# Fitting a Nanobody to the Acetylase RimI

A surface that mixes charged and nonpolar groups poses a chemical problem: a binder must cover the nonpolar patches while compensating any charges it pulls out of water. The site on ribosomal protein S18 acetylase RimI, from Hyphomicrobiales, was such a surface, with arginines and aspartates lying among methionine, leucine and tyrosine side chains.

Target sequence: MNADIRPARASDIGALVALENAVFETDRMSRNAFRRMIVSKSASILIAERDGALAGHCVLLLRAGSNKARLYSLAVAPNSGGGLGRALLTAAENAATAKRRKAMRLEVREDNLRAIDLYERNGYRPIGRKPAYYADGADALRYEKPLGVGAPGDSGPPGNGAGTSSP

Starting nanobody: EVQLVESGGGLVQPGGSLRLSCAASGYTFDLDIMGWYRQAPGKGREFVAAILDSGSAGYADSVKGRFTISRDNSKNTVYLQMNSLRAEDTAVYYCAARRIFDPDKLYWGQGTQVTVSS

Computed backbone of the complex, before any changes:
Amino acid sequence: MNADIRPARASDIGALVALENAVFETDRMSRNAFRRMIVSKSASILIAERDGALAGHCVLLLRAGSNKARLYSLAVAPNSGGGLGRALLTAAENAATAKRRKAMRLEVREDNLRAIDLYERNGYRPIGRKPAYYADGADALRYEKPLGVGAPGDSGPPGNGAGTSSP
Amino acid sequence: EVQLVESGGGLVQPGGSLRLSCAASGYTFDLDIMGWYRQAPGKGREFVAAILDSGSAGYADSVKGRFTISRDNSKNTVYLQMNSLRAEDTAVYYCAARRIFDPDKLYWGQGTQVTVSS
Repeated sequence: MNADIRPARASDIGALVALENAVFETDRMSRNAFRRMIVSKSASILIAERDGALAGHCVLLLRAGSNKARLYSLAVAPNSGGGLGRALLTAAENAATAKRRKAMRLEVREDNLRAIDLYERNGYRPIGRKPAYYADGADALRYEKPLGVGAPGDSGPPGNGAGTSSP
Repeated sequence: EVQLVESGGGLVQPGGSLRLSCAASGYTFDLDIMGWYRQAPGKGREFVAAILDSGSAGYADSVKGRFTISRDNSKNTVYLQMNSLRAEDTAVYYCAARRIFDPDKLYWGQGTQVTVSS
């Protein structure tokens, strides 16, 4: 394991802001936004550390009264190696599932082909478009993935789903 | 609940300037993005400019270099400085805002009329 994923603390805010500024040209999260989210029961910030340095983060919104979670931000340091985005995404999904959320939603720029590829390869499906979502007026594509909430393995027999008919 | 109140609209000659203001009140704790849209008669509402609480700003291509958005977070107020105004800038200008923790809801002001006419 080359990176450890953990909840962010107030002492991480400087590094979070630095990564945000290094990764995004627009729609950057501010220091104040990170400070508000760290103390909020409706948000979770996960960070990935490698060699004692912040290598990535994600921000998960967990609005009370909703059965859905939202991946608000996902950032990975340049030249951090493969797989870190997927690791953070999986950690966010696990955190949402632990909070009994039934689905994860996100918005992504339509020209962010790398992020779209990451999400689609990890089971996210398009569910719509939000016009003029970003600060520069760009639309967002909306994606959703069902999460494994409920009672896996509690229901019915394992099933003879291999059933009688193979082709 | 967030309430947005625009001001600063009016009648101006081509090449002139106006400064719009939009003050947010109510539950403003997690306002993130504030901005401006406009709607000309018989047309749909279109994006003009937006700014995050970080100060990061973006503009529609039609207004770049002529309009400047700014924000005073201590007053929860956003401003739109509109220079070199043209007849095609004539519209009702609407302030809009979005909260971090409820990103599906966009709050709207009542609109302020800007008319560019010789």

All structures were computed, so every effect on binding was a prediction rather than a measurement. Numbering ran sequentially along each chain, without an antibody scheme.

Initially, the nanobody's third binding loop, CDR3, laid Ile100, Phe101 and Pro103 over a target patch including Met37, Leu61 and Tyr72, while its Asp102 and Asp104 paired with basic side chains. CDR1, CDR2 and the framework supplied further contacts.

## Candidate 1: I100F

Taken on its own, I100F appeared to favor binding in the model. In CDR3, isoleucine had touched target Ala33, Met37 and Tyr72, and phenylalanine kept the latter two, plausible partners for an aromatic ring. CDR1 also traded contacts, its Asp30 gaining a salt bridge to target Arg36, so the benefit may have been partly indirect. The mutation was kept.

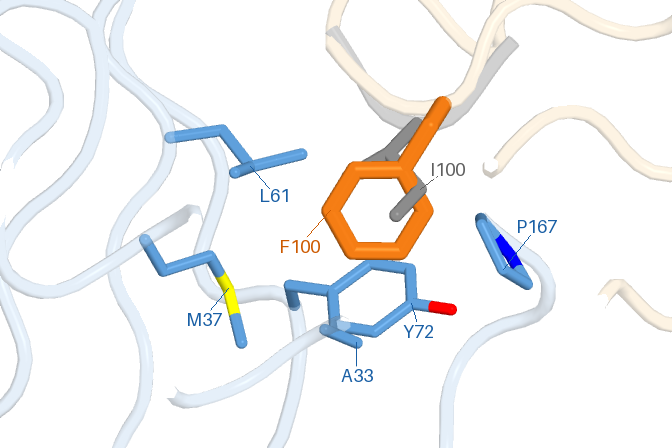
I100F, with the old side chain gray, the new one orange, and target Ala33, Met37, Leu61 and Tyr72 blue. Throughout, dashed lines are the polar contacts of just the one model drawn; only those that persist from model to model count as bonds in the text.

## Candidate 2: R99I

Engineered into the best design so far, R99I greatly loosened predicted binding. Arg99 of CDR3 had made no lasting target contact, yet the variant could not be placed reliably and was dropped. The contacts did not explain the loss.

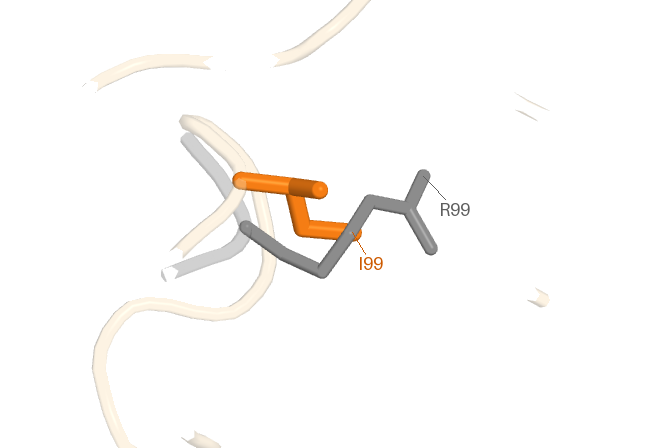
R99I, with no target residue near enough to draw.

## Candidate 3: P103E

Following P103E, the nanobody was expected to bind far less tightly. Pro103 had rested against target Leu61 and Arg70. Although glutamate can pair with arginine, no dependable complex emerged, suggesting that proline's compact ring or rigid backbone mattered. Proline stayed.

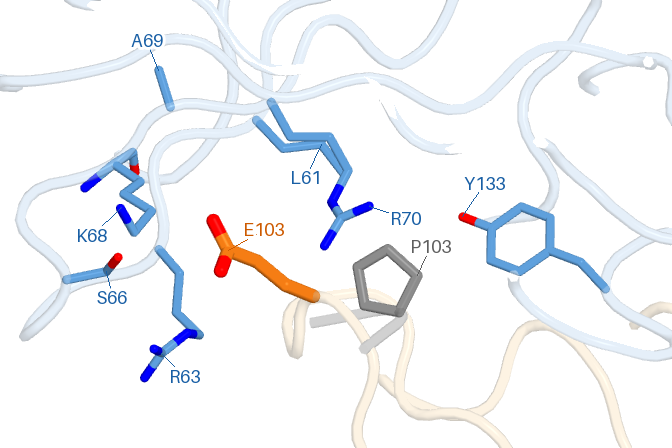
P103E laid onto the earlier design's pose, near target Leu61, Arg63 and Arg70.

## Candidate 4: D53P and F100Y

Together, D53P and F100Y sharply weakened computed affinity. Asp53 in CDR2 had hydrogen-bonded to target Ser30, which proline's side chain cannot do, while tyrosine added a hydroxyl to the ring beside target Met37 and Tyr72. The binding mode became uncertain, neither mutation could be blamed alone, and both were discarded.

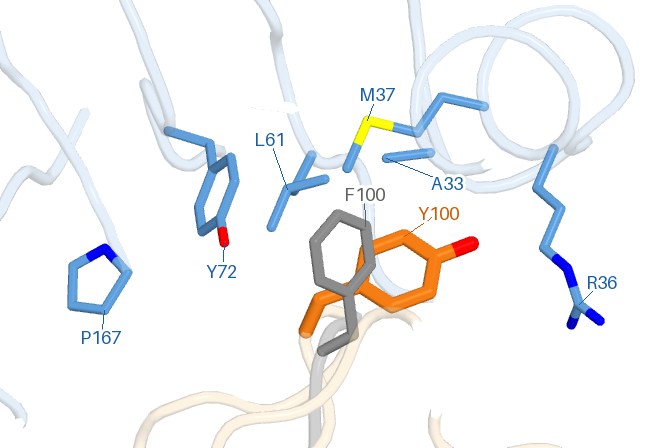
F100Y near target Ala33, Arg36, Met37 and Tyr72.

## Candidate 5: I33R and Y59R

After I33R and Y59R, predicted affinity was higher. Ile33 in CDR1 had by then lacked a steady partner, whereas arginine hydrogen-bonded to the backbone of target Ala132, Tyr133 and Tyr134. Binder Arg98 also gained a bond to that loop. Position 59 only grazed the target either way, making Arg33 the likelier, though unproven, contributor. Both mutations were carried forward.

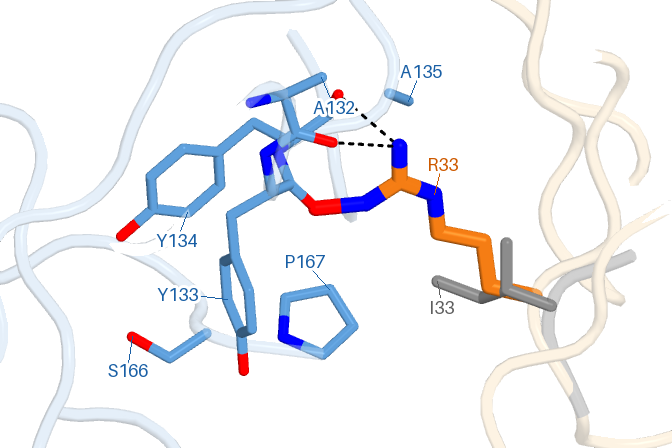
I33R beside target Ala132, Tyr133, Tyr134 and Ala135.

## Candidate 6: D53S, G58N and F100Y

D53S, G58N and F100Y, placed in the best design so far, shifted modelled binding very unfavorably. They altered the partner of target Ser30, a CDR2 glycine skimming target Ala135 and Asp136, and the ring against target Met37. No trustworthy structure revealed the cause, and the set was rejected.

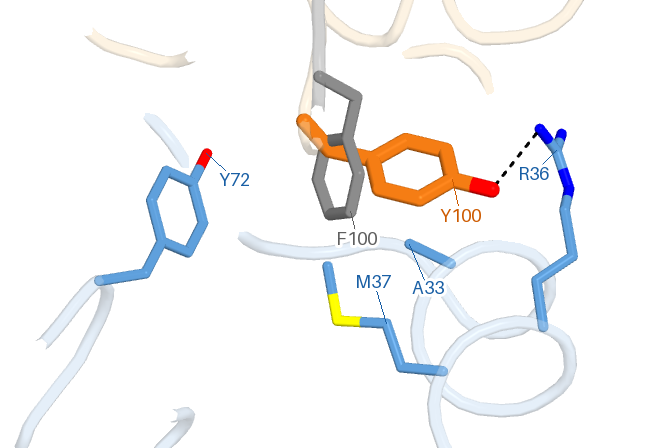
F100Y among target Ala33, Arg36, Met37 and Tyr72.

## Candidate 7: G58L and F100Q

Taken as a pair, G58L and F100Q appeared to disfavor binding in the model. Leu58 reached target Thr26, Ala135 and Asp136, and Gln100 hydrogen-bonded to target Arg36 and the Ala33 backbone. However, binder Asp30 ceded its salt bridge to Asp53, and binder Leu31 lost packing. The new contacts perhaps failed to repay these changes and the missing ring. Neither mutation was kept.

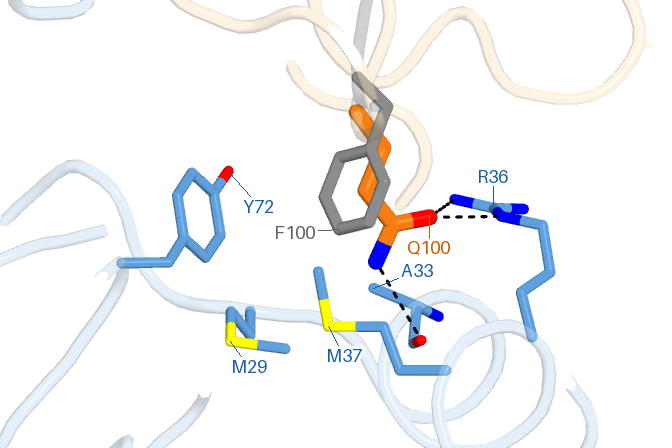
F100Q near target Ala33, Arg36 and Met37.

## Candidate 8: L31Q, P103I and D104E

Built into the best design so far, L31Q, P103I and D104E severely loosened predicted binding. Leu31 had lain against the target helix bearing Arg36, Pro103 against target Leu61 and Arg70, and Asp104 had paired with target Arg70 and Arg142. Although glutamate preserved the charge, the variant found no convincing fit and was dropped.

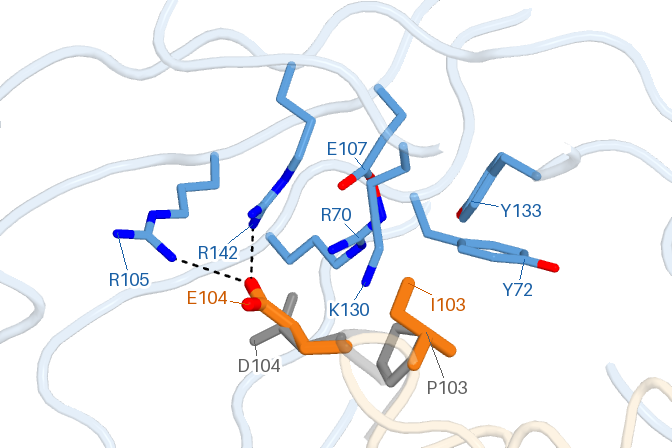
D104E and P103I near target Arg70, Lys130 and Arg142.

## Candidate 9: R33H, A50P and F100Y

Following R33H, A50P and F100Y, much weaker binding was expected. Histidine lacked arginine's reach toward the target backbone, and proline may have distorted CDR2 where Ala50 had met target Ala135. As with the earlier Tyr100 variants, placement was unreliable, although tyrosine had not been tested alone. All were set aside.

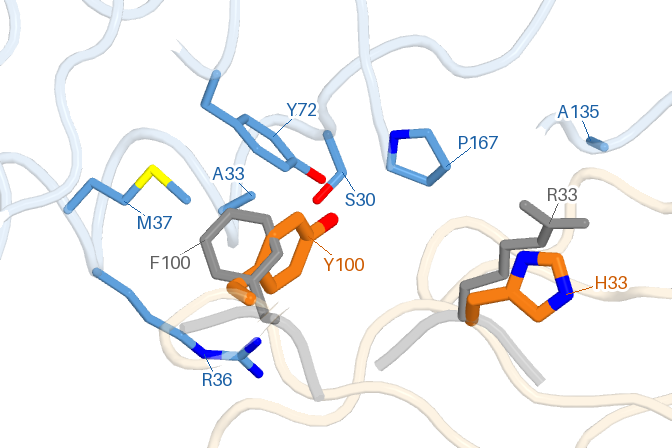
F100Y and R33H with target Met37, Tyr72 and Ala135.

## Candidate 10: D53Y, P103Q and D104Q

Combining D53Y, P103Q and D104Q greatly weakened computed affinity. The mutations enlarged the partner of target Ser30, removed the proline and neutralized the acid facing target Arg70 and Arg142. Lost charge pairing may have contributed, but no credible complex was available to check. None was retained.

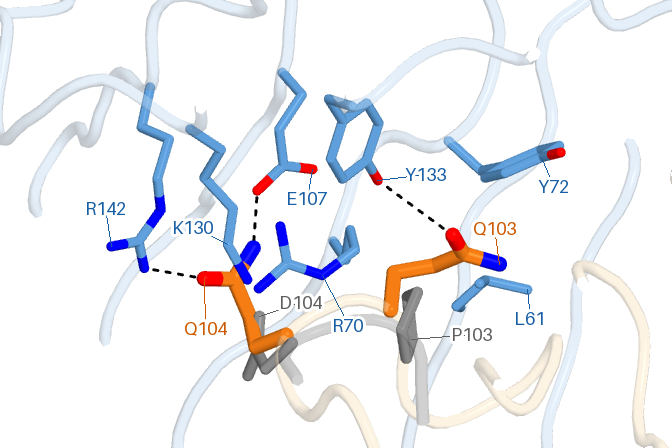
D104Q and P103Q near target Leu61, Arg70 and Arg142.

## Candidate 11: L52D, P103H and D104T

After L52D, P103H and D104T, predicted affinity was far lower. Leu52 in CDR2 had leaned on target Asp27, where another carboxylate would probably be repelled, and CDR3 again lost its proline and the adjacent acid. The variant had no well-defined orientation and was discarded.

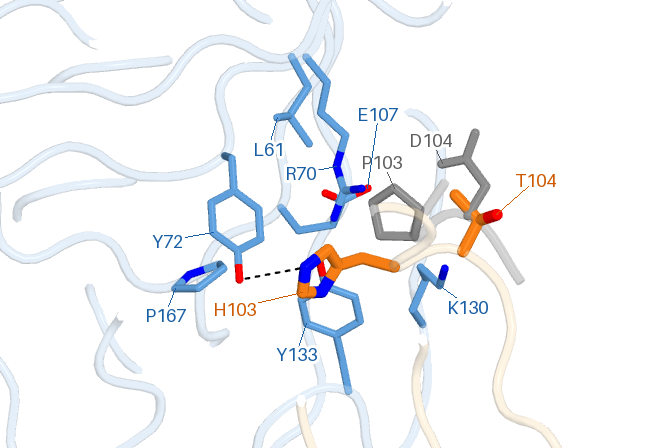
P103H and D104T near target Leu61, Arg70 and Lys130.

## Candidate 12: R33K, R59Y and F101L

R33K, R59Y and F101L, placed in the best design so far, shifted modelled binding favorably. Lys33 exchanged arginine's hydrogen bonds for a salt bridge to target Asp27 and a bond to the backbone of target Pro167. The restored Tyr59 remained peripheral. The smaller Leu101 kept target Met37 but released Ser40 and Leu61. The new ion pair may have helped, though no mutation was isolated. All three were adopted.

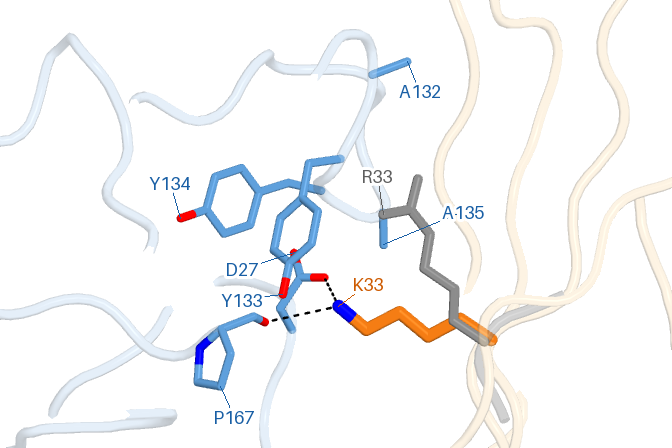
R33K with target Asp27, Tyr133 and Pro167.

## Candidate 13: D30A and Y59N

Taken together, D30A and Y59N appeared to disfavor binding in the model. Alanine erased the CDR1 salt bridge to target Arg36, whereas position 59 stayed at the fringe. The lost bridge was the more plausible cause, and neither mutation was kept.

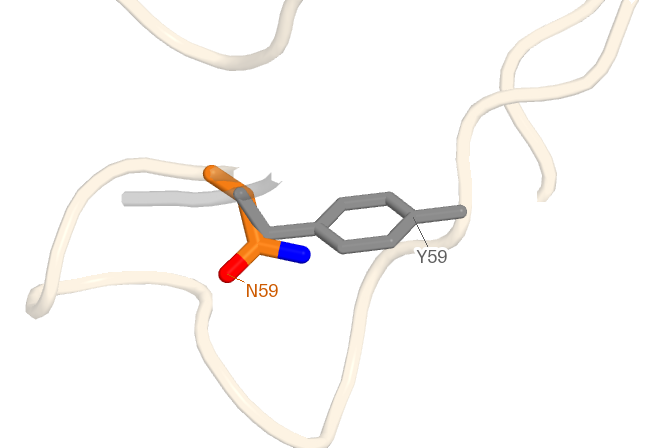
Y59N, with no target residue within drawing distance.

## Candidate 14: L31I

Introduced into the best design so far, L31I greatly loosened predicted binding. Leucine had fitted against target Asn32 and Arg36, but its isomer gave no reliable complex. With hydrophobicity nearly unchanged, branching closer to the backbone may have spoiled the shape of CDR1. Leucine stayed.

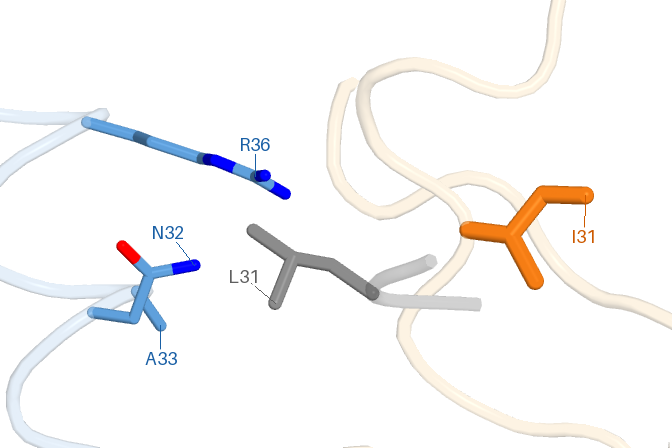
L31I beside target Asn32, Ala33 and Arg36.

## Candidate 15: L52W and P103Y

Following L52W and P103Y, the nanobody was expected to bind much less tightly. Leu52 had contacted target Asp27 and Ala135, and Pro103 target Leu61, Arg70 and Tyr72. Large aromatic rings may have crowded either site, though the geometry remained unresolved. Both were rejected.

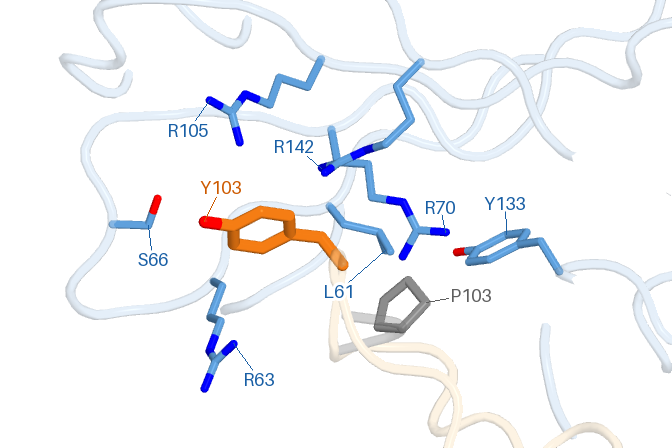
P103Y near target Leu61, Arg63 and Arg70.

## Candidate 16: A50R and Y59T

Pairing A50R with Y59T sharply weakened computed affinity. Ala50 had sat against target Ala135, while Tyr59 merely brushed target Asp136. Arginine probably needed more room than was available, but no dependable structure confirmed this. The pair was dropped.

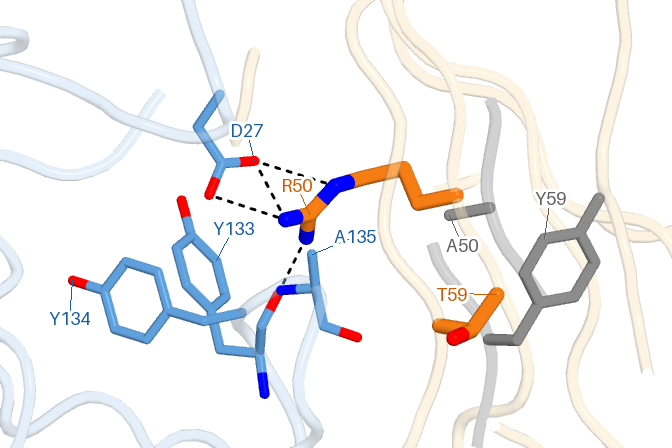
A50R and Y59T with target Asp27, Tyr134 and Ala135.

## Candidate 17: L52V, L101K and D102E

After L52V, L101K and D102E, predicted affinity was much lower. Val52 kept target Asp27 but lost Ala135, Lys101 left target Met37 to hydrogen-bond with Ser42, and Glu102 lost the salt bridge to target Arg63. Binder Asp30 also lost its bridge. New hydrogen bonds apparently could not replace the packing and ion pairs, and the mutations were discarded.

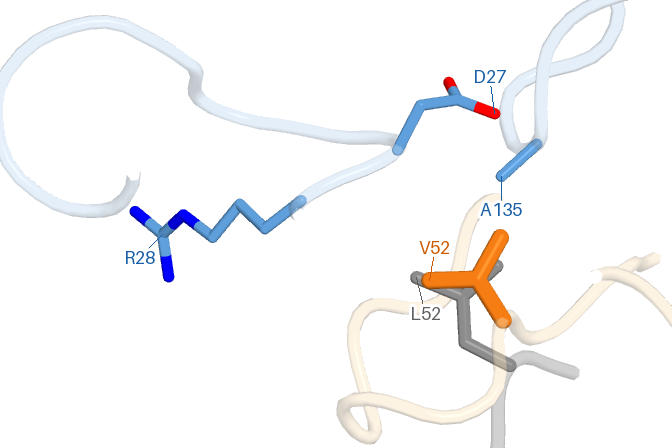
L52V near target Asp27, Arg28 and Ala135.

## What the predictions favored

Candidate 12 was the best design overall. It differed from the start by I33K, I100F and F101L, and was predicted to bind far better, with a confidently modelled interface.

Final sequence: EVQLVESGGGLVQPGGSLRLSCAASGYTFDLDKMGWYRQAPGKGREFVAAILDSGSAGYADSVKGRFTISRDNSKNTVYLQMNSLRAEDTAVYYCAARRFLDPDKLYWGQGTQVTVSS

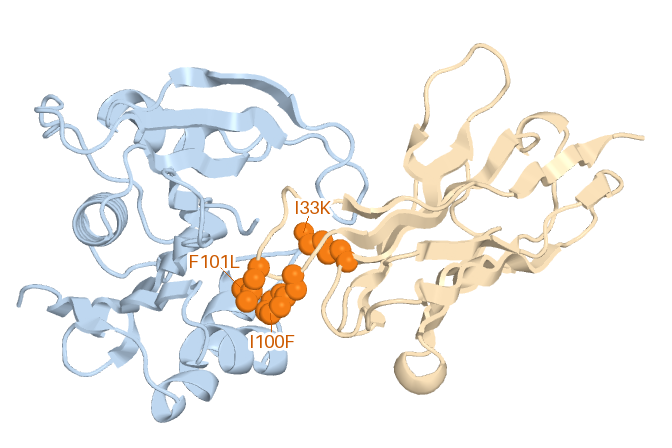
The final complex, with the target pale blue, the binder pale orange and side chains differing from the start as orange spheres.

The predictions favored a nonpolar CDR3 center, with Phe100 and Leu101 on target Met37 and Pro103 against target Leu61, Arg70 and Tyr72. Around it they favored complementary charges: binder Asp30 for target Arg36, Asp102 for Arg63, and Asp104 for Arg70, Lys130 and Arg142. A long basic side chain at binder position 33 featured in improved designs, reaching target backbone or Asp27.

Binder Leu31, Ala50 and Leu52 supplied aliphatic packing, Asp53 hydrogen-bonded to target Ser30, and framework Tyr37 and Phe47 held the target loop around Ala132.

The clearest mutations to avoid were R99I, P103E and L31I, each strongly disfavored alone. Evidence from combinations also argued against other replacements of binder Pro103, changes to the interface aspartates, tyrosine or glutamine at position 100, lysine at 101, and added bulk at 50 or 52. Overall, the predictions seemed to favor matching shape and charge over simply adding contacts.